# Reviewing a minibinder against a DUF4325 protein

The target was a DUF4325 domain-containing protein from Gammaproteobacteria, possibly just one domain of it.

Target sequence: MSIIINVGEEFYPRPAGRFYTDGSHSGQRFREEILVPAISQLGTNDKLIVDFSTVTMAGSSFLEESFGGLIRKRKITKEHLLNILEIITKRKIIKERVYEYINDAKPD

Starting 70-residue binder: QVAFIREQLKEFIRENPGETRAEYLDLFGDKKEEENPEAFGTRNSRDPELRKAHRAHQELIRELLAELLQ

Folding the sequences together gives this model.
């Protein structure tokens, strides 16, 4: 079953920071506690829909650690992530940055 | 140059009150990276020196925020 994550309601309306130590709603936390579990629950042909429509800010460290970190730290391939991921946002820059960070990330 | 960055960060906080430490880190850091990537580095540059500079400036901003937001 496809999974929809409303970031602003299920995580925080202004996520920012990279590591757990930067704040309570950082990219490391979003990746480990929200994204990875959701990806592990997807079935064949399911989509991971990440909805930023209720978010008023999403910091660049947050976005890179969340999405680039899936490739760098959790070994998810770019091909797989791009195949399952859909971004909903009122702010074009958020979607552009997410895909930029996915395309630029390399496995650690 | 630290004293200059500290004063710029102080002014940024004054102009943008009420943000969290993580929000200031991202907002101010992104502003500096955009203004002068050669001095402040870039997040995912293919150039390892620019990535190193980015990490160093992120750490400096973290230290200054800890100082300024106490």
């Amino acid at each position: 079953m496809s999974i929809i994550i409303n970031v602003g309601e299920e995580f925080y309306p202004r996520p920012a920071g990279r590591f757990y130590t930067d704040g309570s709603h950082s990219g490391q936390r979003f990746r480990e506690e929200i994204l990875v579990p959701a990806i592990s629950q997807l079935g064949t042909n399911d989509k991971l829909i990440v909805d930023f429509s209720t978010v008023t800010m999403a910091g660049s460290s947050f976005l890179e650690e969340s999405f680039g970190g899936l490739i760098r730290k959790r070994k998810i391939t770019k091909e797989h992530l791009l195949n399952i991921l859909e971004i909903i946002t009122k702010r074009k820059i958020i979607k552009e940055r997410v895909y930029e960070y996915i395309n630029d990330a390399k496995p650690d | 140059q630290v004293a200059f960055i500290r004063e710029q960060l102080k002014e940024f906080i004054r102009e943008n009150p009420g943000e969290t430490r993580a929000e200031y880190l991202d907002l101010f850091g992104d502003k500096k990276e955009e203004e002068n990537p050669e001095a402040f580095g870039t997040r995912n540059s293919r150039d390892p020196e620019l990535r190193k500079a980015h990490r160093a400036h992120q750490e400096l901003i973290r230290e200054l925020l800890a100082e300024l937001l106490q």

The starting design laid its second helix across the target's loops around Ala16 and Met57 and the helix beginning at Ser60. Binder Glu19 and Glu23 paired with target Arg14, while binder Asp26 and Asp30 hydrogen-bonded to target Ser61 and Ser60, respectively. A binder loop reached target Tyr101 and Asp104, and binder Arg62 paired with target Asp22.

All structures and effects described here came from computation, with nothing measured experimentally. Each candidate was compared with the template, the best design at that point.

## The second helix

D26Y was predicted to destabilize the complex severely. Binder Asp26 had nestled against target Ala16, Gly59 and Ser61, hydrogen-bonding to the Gly17 backbone and to Ser61. Tyrosine gave no reliable pose, suggesting that this polar niche suited a compact hydrogen-bond acceptor.

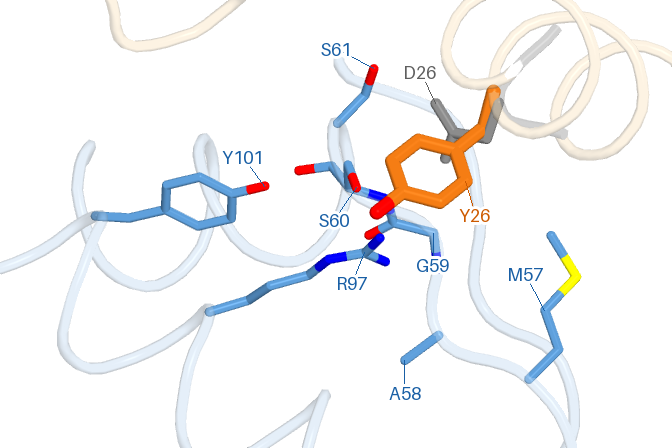
D26Y overlaid on the template's pose near target Gly59, Ser60 and Ser61, with the old side chain gray, the new one orange and target residues blue. Only one of the repeated predictions is pictured each time, with dashes for its possible hydrogen bonds; the text goes by what most predictions agree on, which may be fewer bonds.

L25K left predicted binding essentially unchanged. Leucine had only grazed target Asp22, and lysine found no lasting partner. The binder shifted, gaining contacts with target Met57, Asp22 and Ser60 while losing others with Ala16 and Arg14, perhaps an even trade. Leu25 stayed.

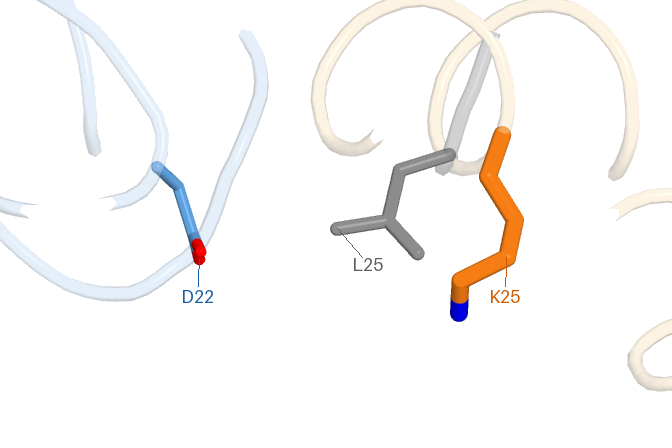
L25K beside target Asp22.

L27Q ranked worse. Binder Leu27 had rested against target Met57, and with glutamine the binder could not be placed with confidence. A long polar side chain may have been a poor neighbor for methionine.

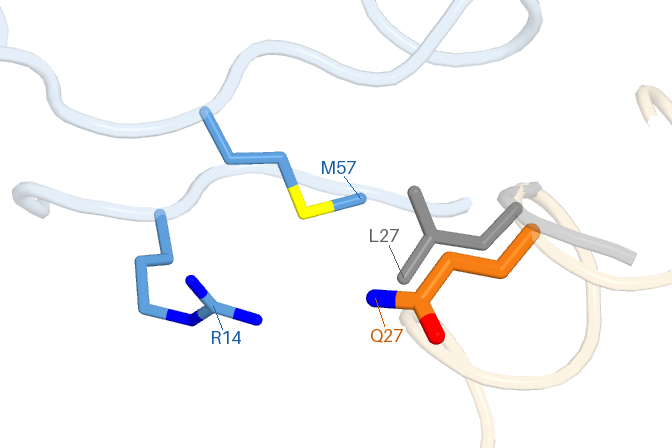
L27Q with target Arg14 and Met57.

A22V was expected to reduce affinity sharply. Binder Ala22 had sat against target Ala16, and the valine candidate's pose was uncertain. There was probably little room for a branched side chain.

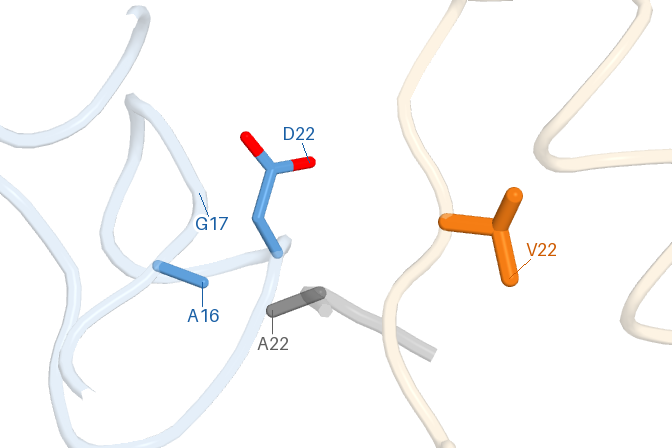
A22V overlaid on the template's pose near target Ala16, Gly17 and Asp22.

L27G improved predicted binding and became the template. Glycine kept only a trace of leucine's contact with target Met57, so that packing appeared dispensable. Binder Asp26 exchanged a backbone hydrogen bond to target Ser61 for one to Phe62, and binder Asp30 gained one to the Ser60 backbone, although binder Arg43 loosened its hold on both serines. Removing bulk, which glutamine had not done, may have let the helix settle differently.

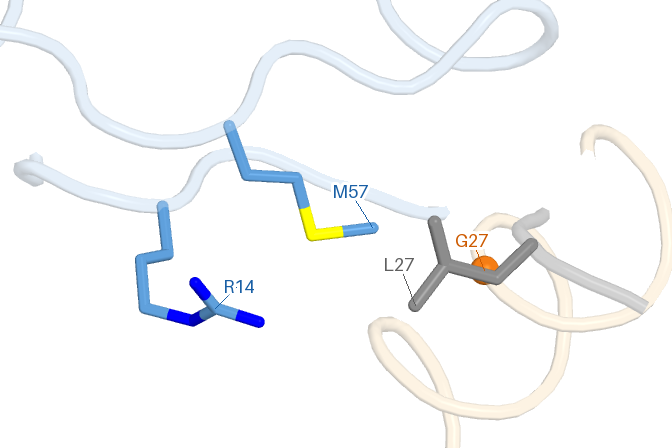
L27G with target Arg14 and Met57.

A22N ranked far worse. In the new template, binder Ala22 touched target Ala16 and Asp22 and shared a backbone hydrogen bond with the latter. Asparagine, like valine, yielded no dependable pose, pointing to size as the common problem.

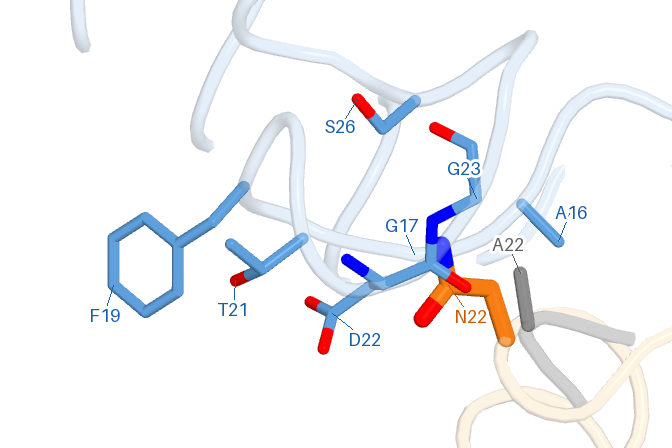
A22N overlaid on the template's pose near target Ala16, Gly17 and Asp22.

E23D was predicted to destabilize the complex greatly. Binder Glu23 had lain against target Arg14 and Met57 and formed a salt bridge with the arginine. Aspartate preserved the charge but left the pose in doubt, so the extra methylene probably mattered for reach and packing.

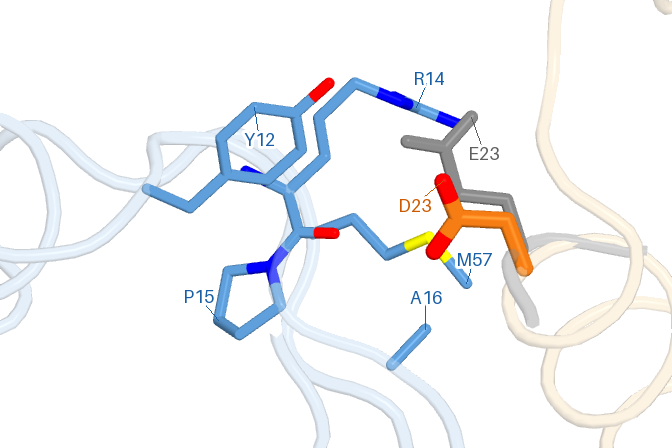
E23D overlaid on the template's pose near target Tyr12, Arg14 and Met57.

With L25A, predicted binding was much reduced. Binder Leu25 now leaned on target Asp22, and alanine produced no trustworthy arrangement. Since lysine had been tolerated on the earlier template, a long side chain may have counted for more than leucine itself.

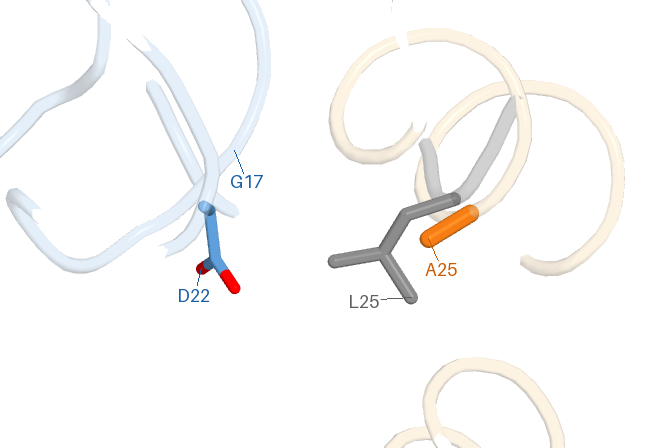
L25A overlaid on the template's pose near target Gly17 and Asp22.

D26R was expected to weaken affinity drastically. Binder Asp26 had hydrogen-bonded to target Ser61 and the backbones of Gly17 and Phe62, whereas arginine gave no credible pose. Backbone amides welcome a carboxylate, and arginine, bulky like tyrosine, offered donors where an acceptor seemed necessary.

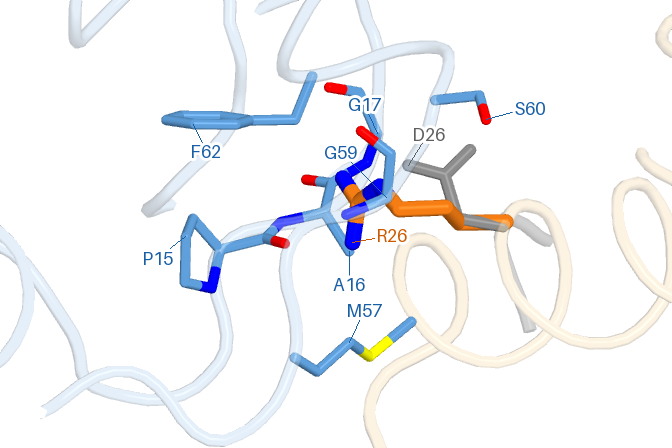
D26R overlaid on the template's pose near target Gly17, Gly59 and Phe62.

D30H also ranked far below the template. Binder Asp30 had hydrogen-bonded to both the side chain and backbone of target Ser60. The histidine candidate could not be positioned reliably, and its ring presumably could not reproduce that geometry.

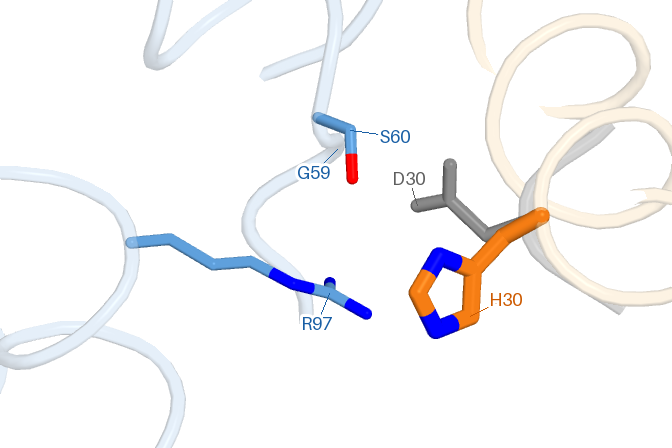
D30H overlaid on the template's pose near target Gly59, Ser60 and Arg97.

## The third helix and the rim of the interface

H54R was predicted to stabilize the complex and was carried forward. Neither residue at this third-helix position touched the target consistently. Elsewhere, binder Arg43 lost its proximity to the similarly charged target Arg18 and its contact with Glu64, and binder Asn44 left target Tyr101. Less repulsion might have helped, but the contacts did not clearly explain the gain.

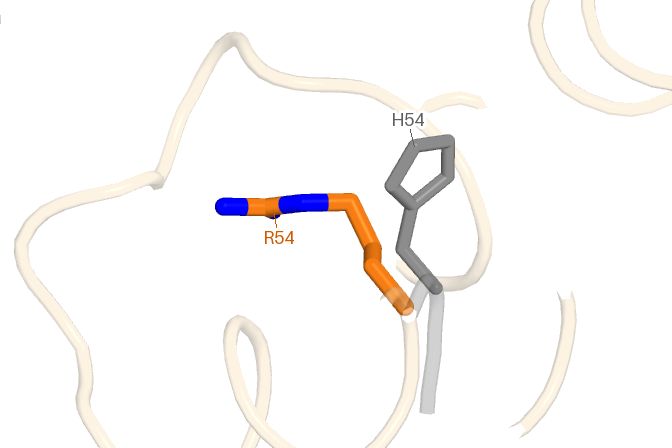
H54R, with no target residue near enough to draw.

N44S made no appreciable difference to predicted binding and was not kept. Binder Asn44 had no stable partner in this template. Serine touched and hydrogen-bonded to target Glu100, and binder Arg46 gained a salt bridge with target Asp104. These probably exposed polar contacts may have offered little over contact with water.

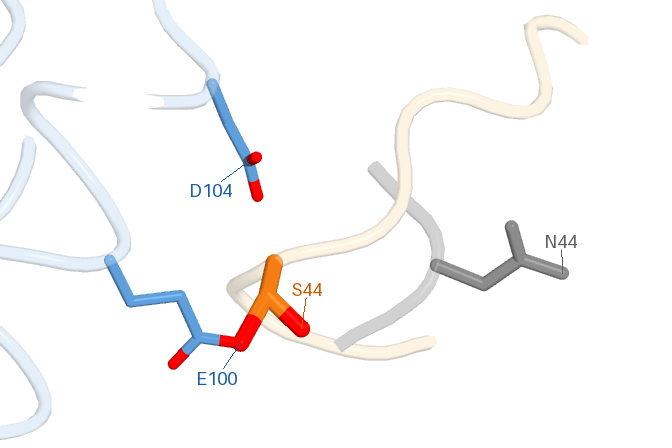
N44S near target Glu100 and Asp104, with the old binder overlaid on the new pose.

D30L reduced predicted binding heavily. Binder Asp30 had by now added a salt bridge with target Arg97 to its hydrogen bonds with Ser60. Leucine could supply neither, and its pose was unresolved. Together with histidine, this argued for a small acidic side chain.

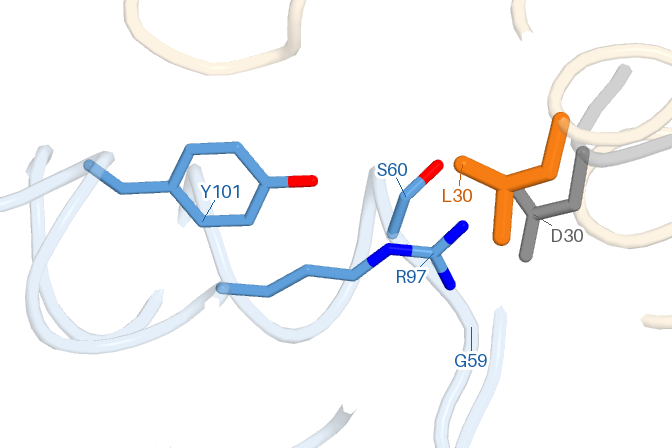
D30L overlaid on the template's pose near target Ser60, Arg97 and Tyr101.

E19F was expected to enhance affinity and joined the template. Binder Glu19 had formed a salt bridge with target Arg14; phenylalanine lay against that arginine instead, plausibly benefiting from the attraction between an aromatic ring and a cation. Binder Glu23 gained a hydrogen bond to target Tyr12 and contact with Ala16. The gain came despite losing contacts with target Phe19, Asp22 and Phe62, and despite binder Arg43 again approaching target Arg18.

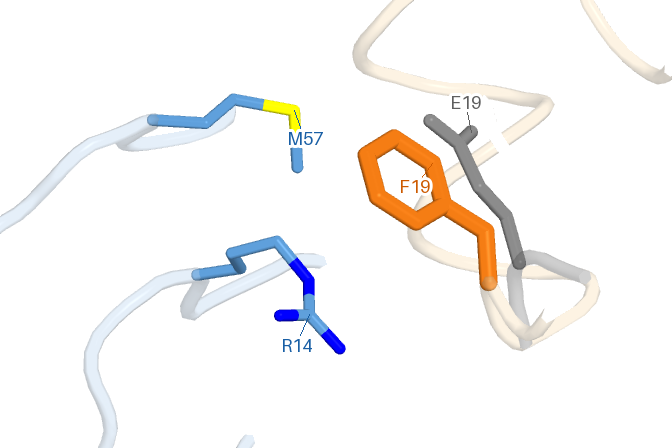
E19F with target Arg14 and Met57.

## The loop after the second helix

R43L was predicted to destabilize the complex markedly. Binder Arg43 had hydrogen-bonded to target Ser60 and Ser61 and rested against Ser60 and Tyr101. Leucine merely brushed Ser60, and binder Asn44 lost its hydrogen bond to target Asp104. Arginine's reach and donors apparently outweighed any repulsion from target Arg18.

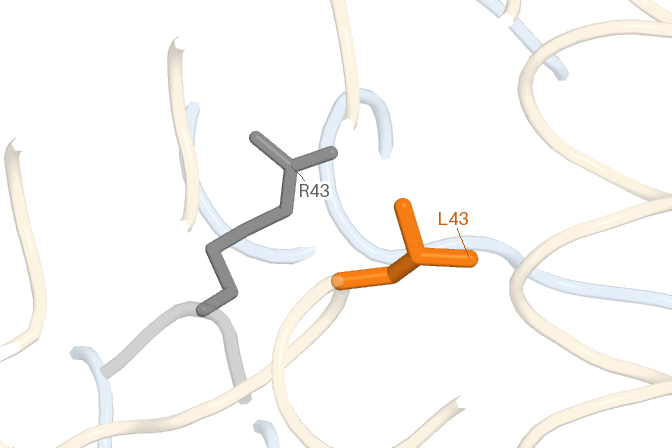
R43L with the old binder overlaid on the new pose and no target residue near enough to draw.

N36D ranked below the template. Neither residue had a persistent target contact, yet binder Arg43 lost its interactions with target Ser60, and binder Asn44 no longer touched target Glu100. The added charge may have altered the loop's shape.

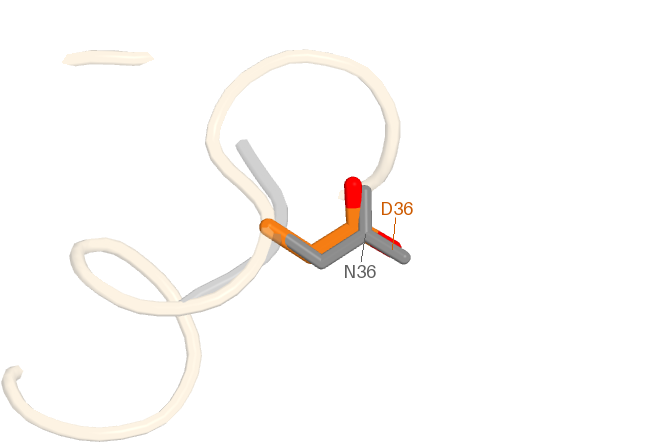
N36D, with no target residue near enough to draw.

N44S, tried on the current template, was expected to reduce affinity. Binder Asn44 now lay against target Glu100, Tyr101 and Asp104 and hydrogen-bonded to Asp104. Serine hydrogen-bonded to both acids but packed only against Glu100. Unlike in the earlier template, asparagine had packing to lose, which could explain the different outcomes.

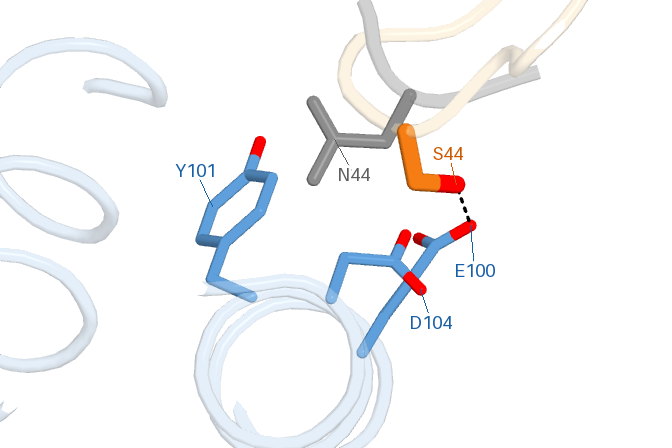
N44S with target Glu100, Tyr101 and Asp104.

A39K lowered predicted binding substantially. Neither alanine nor lysine engaged the target steadily, but binder Arg43 again lost its hold on target Ser60, while also moving away from Arg18. An indirect disturbance of the loop was plausible, though the contacts did not explain the size of the drop.

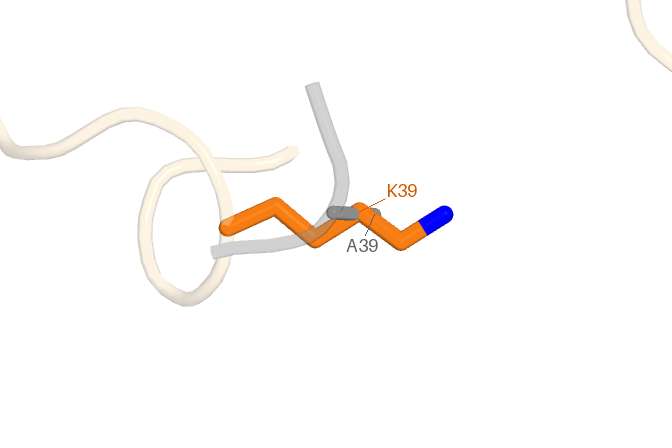
A39K, with no target residue near enough to draw.

## The complex as a whole

The best design carried E19F/L27G/H54R. It ranked far better than the start, and its interface was predicted with confidence.

Final binder sequence: QVAFIREQLKEFIRENPGFTRAEYLDGFGDKKEEENPEAFGTRNSRDPELRKARRAHQELIRELLAELLQ

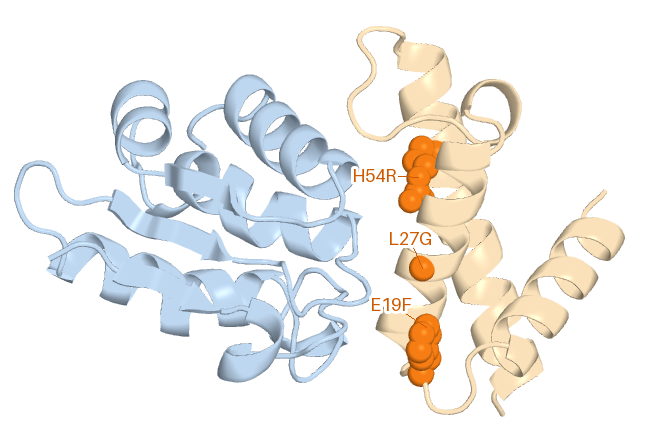
The whole final complex, with the target pale blue, the binder pale orange and side chains that differ from the start as orange spheres.

## What the predictions favored

The predictions favored three acidic residues along the binder's second helix. Glu23 had the length to engage target Tyr12, Arg14 and Met57, Asp26 hydrogen-bonded to target Gly17 and Ser61, and Asp30 linked target Ser60 and Arg97. Binder Glu33 and Glu34 also paired with Arg97 in the final model, but were never varied.

Around these, the models preferred a small Ala22 against target Ala16, glycine at binder position 27, a long side chain at 25 and an aromatic ring at 19 against target Arg14. In the binder's loop, they favored Arg43 as a long donor to the two target serines, and Asn44 where it could reach target Tyr101 and Asp104. Binder Arg54 was preferred without a clear structural reason.

The predictions argued against enlarging binder position 22, shortening 23, trimming 25 to alanine, placing glutamine at 27, replacing the aspartates at 26 or 30 with bulkier, nonacidic residues, or making 43 hydrophobic. They also disfavored aspartate at 36 and lysine at 39, which made no steady target contact but coincided with binder Arg43 losing its grip on target Ser60.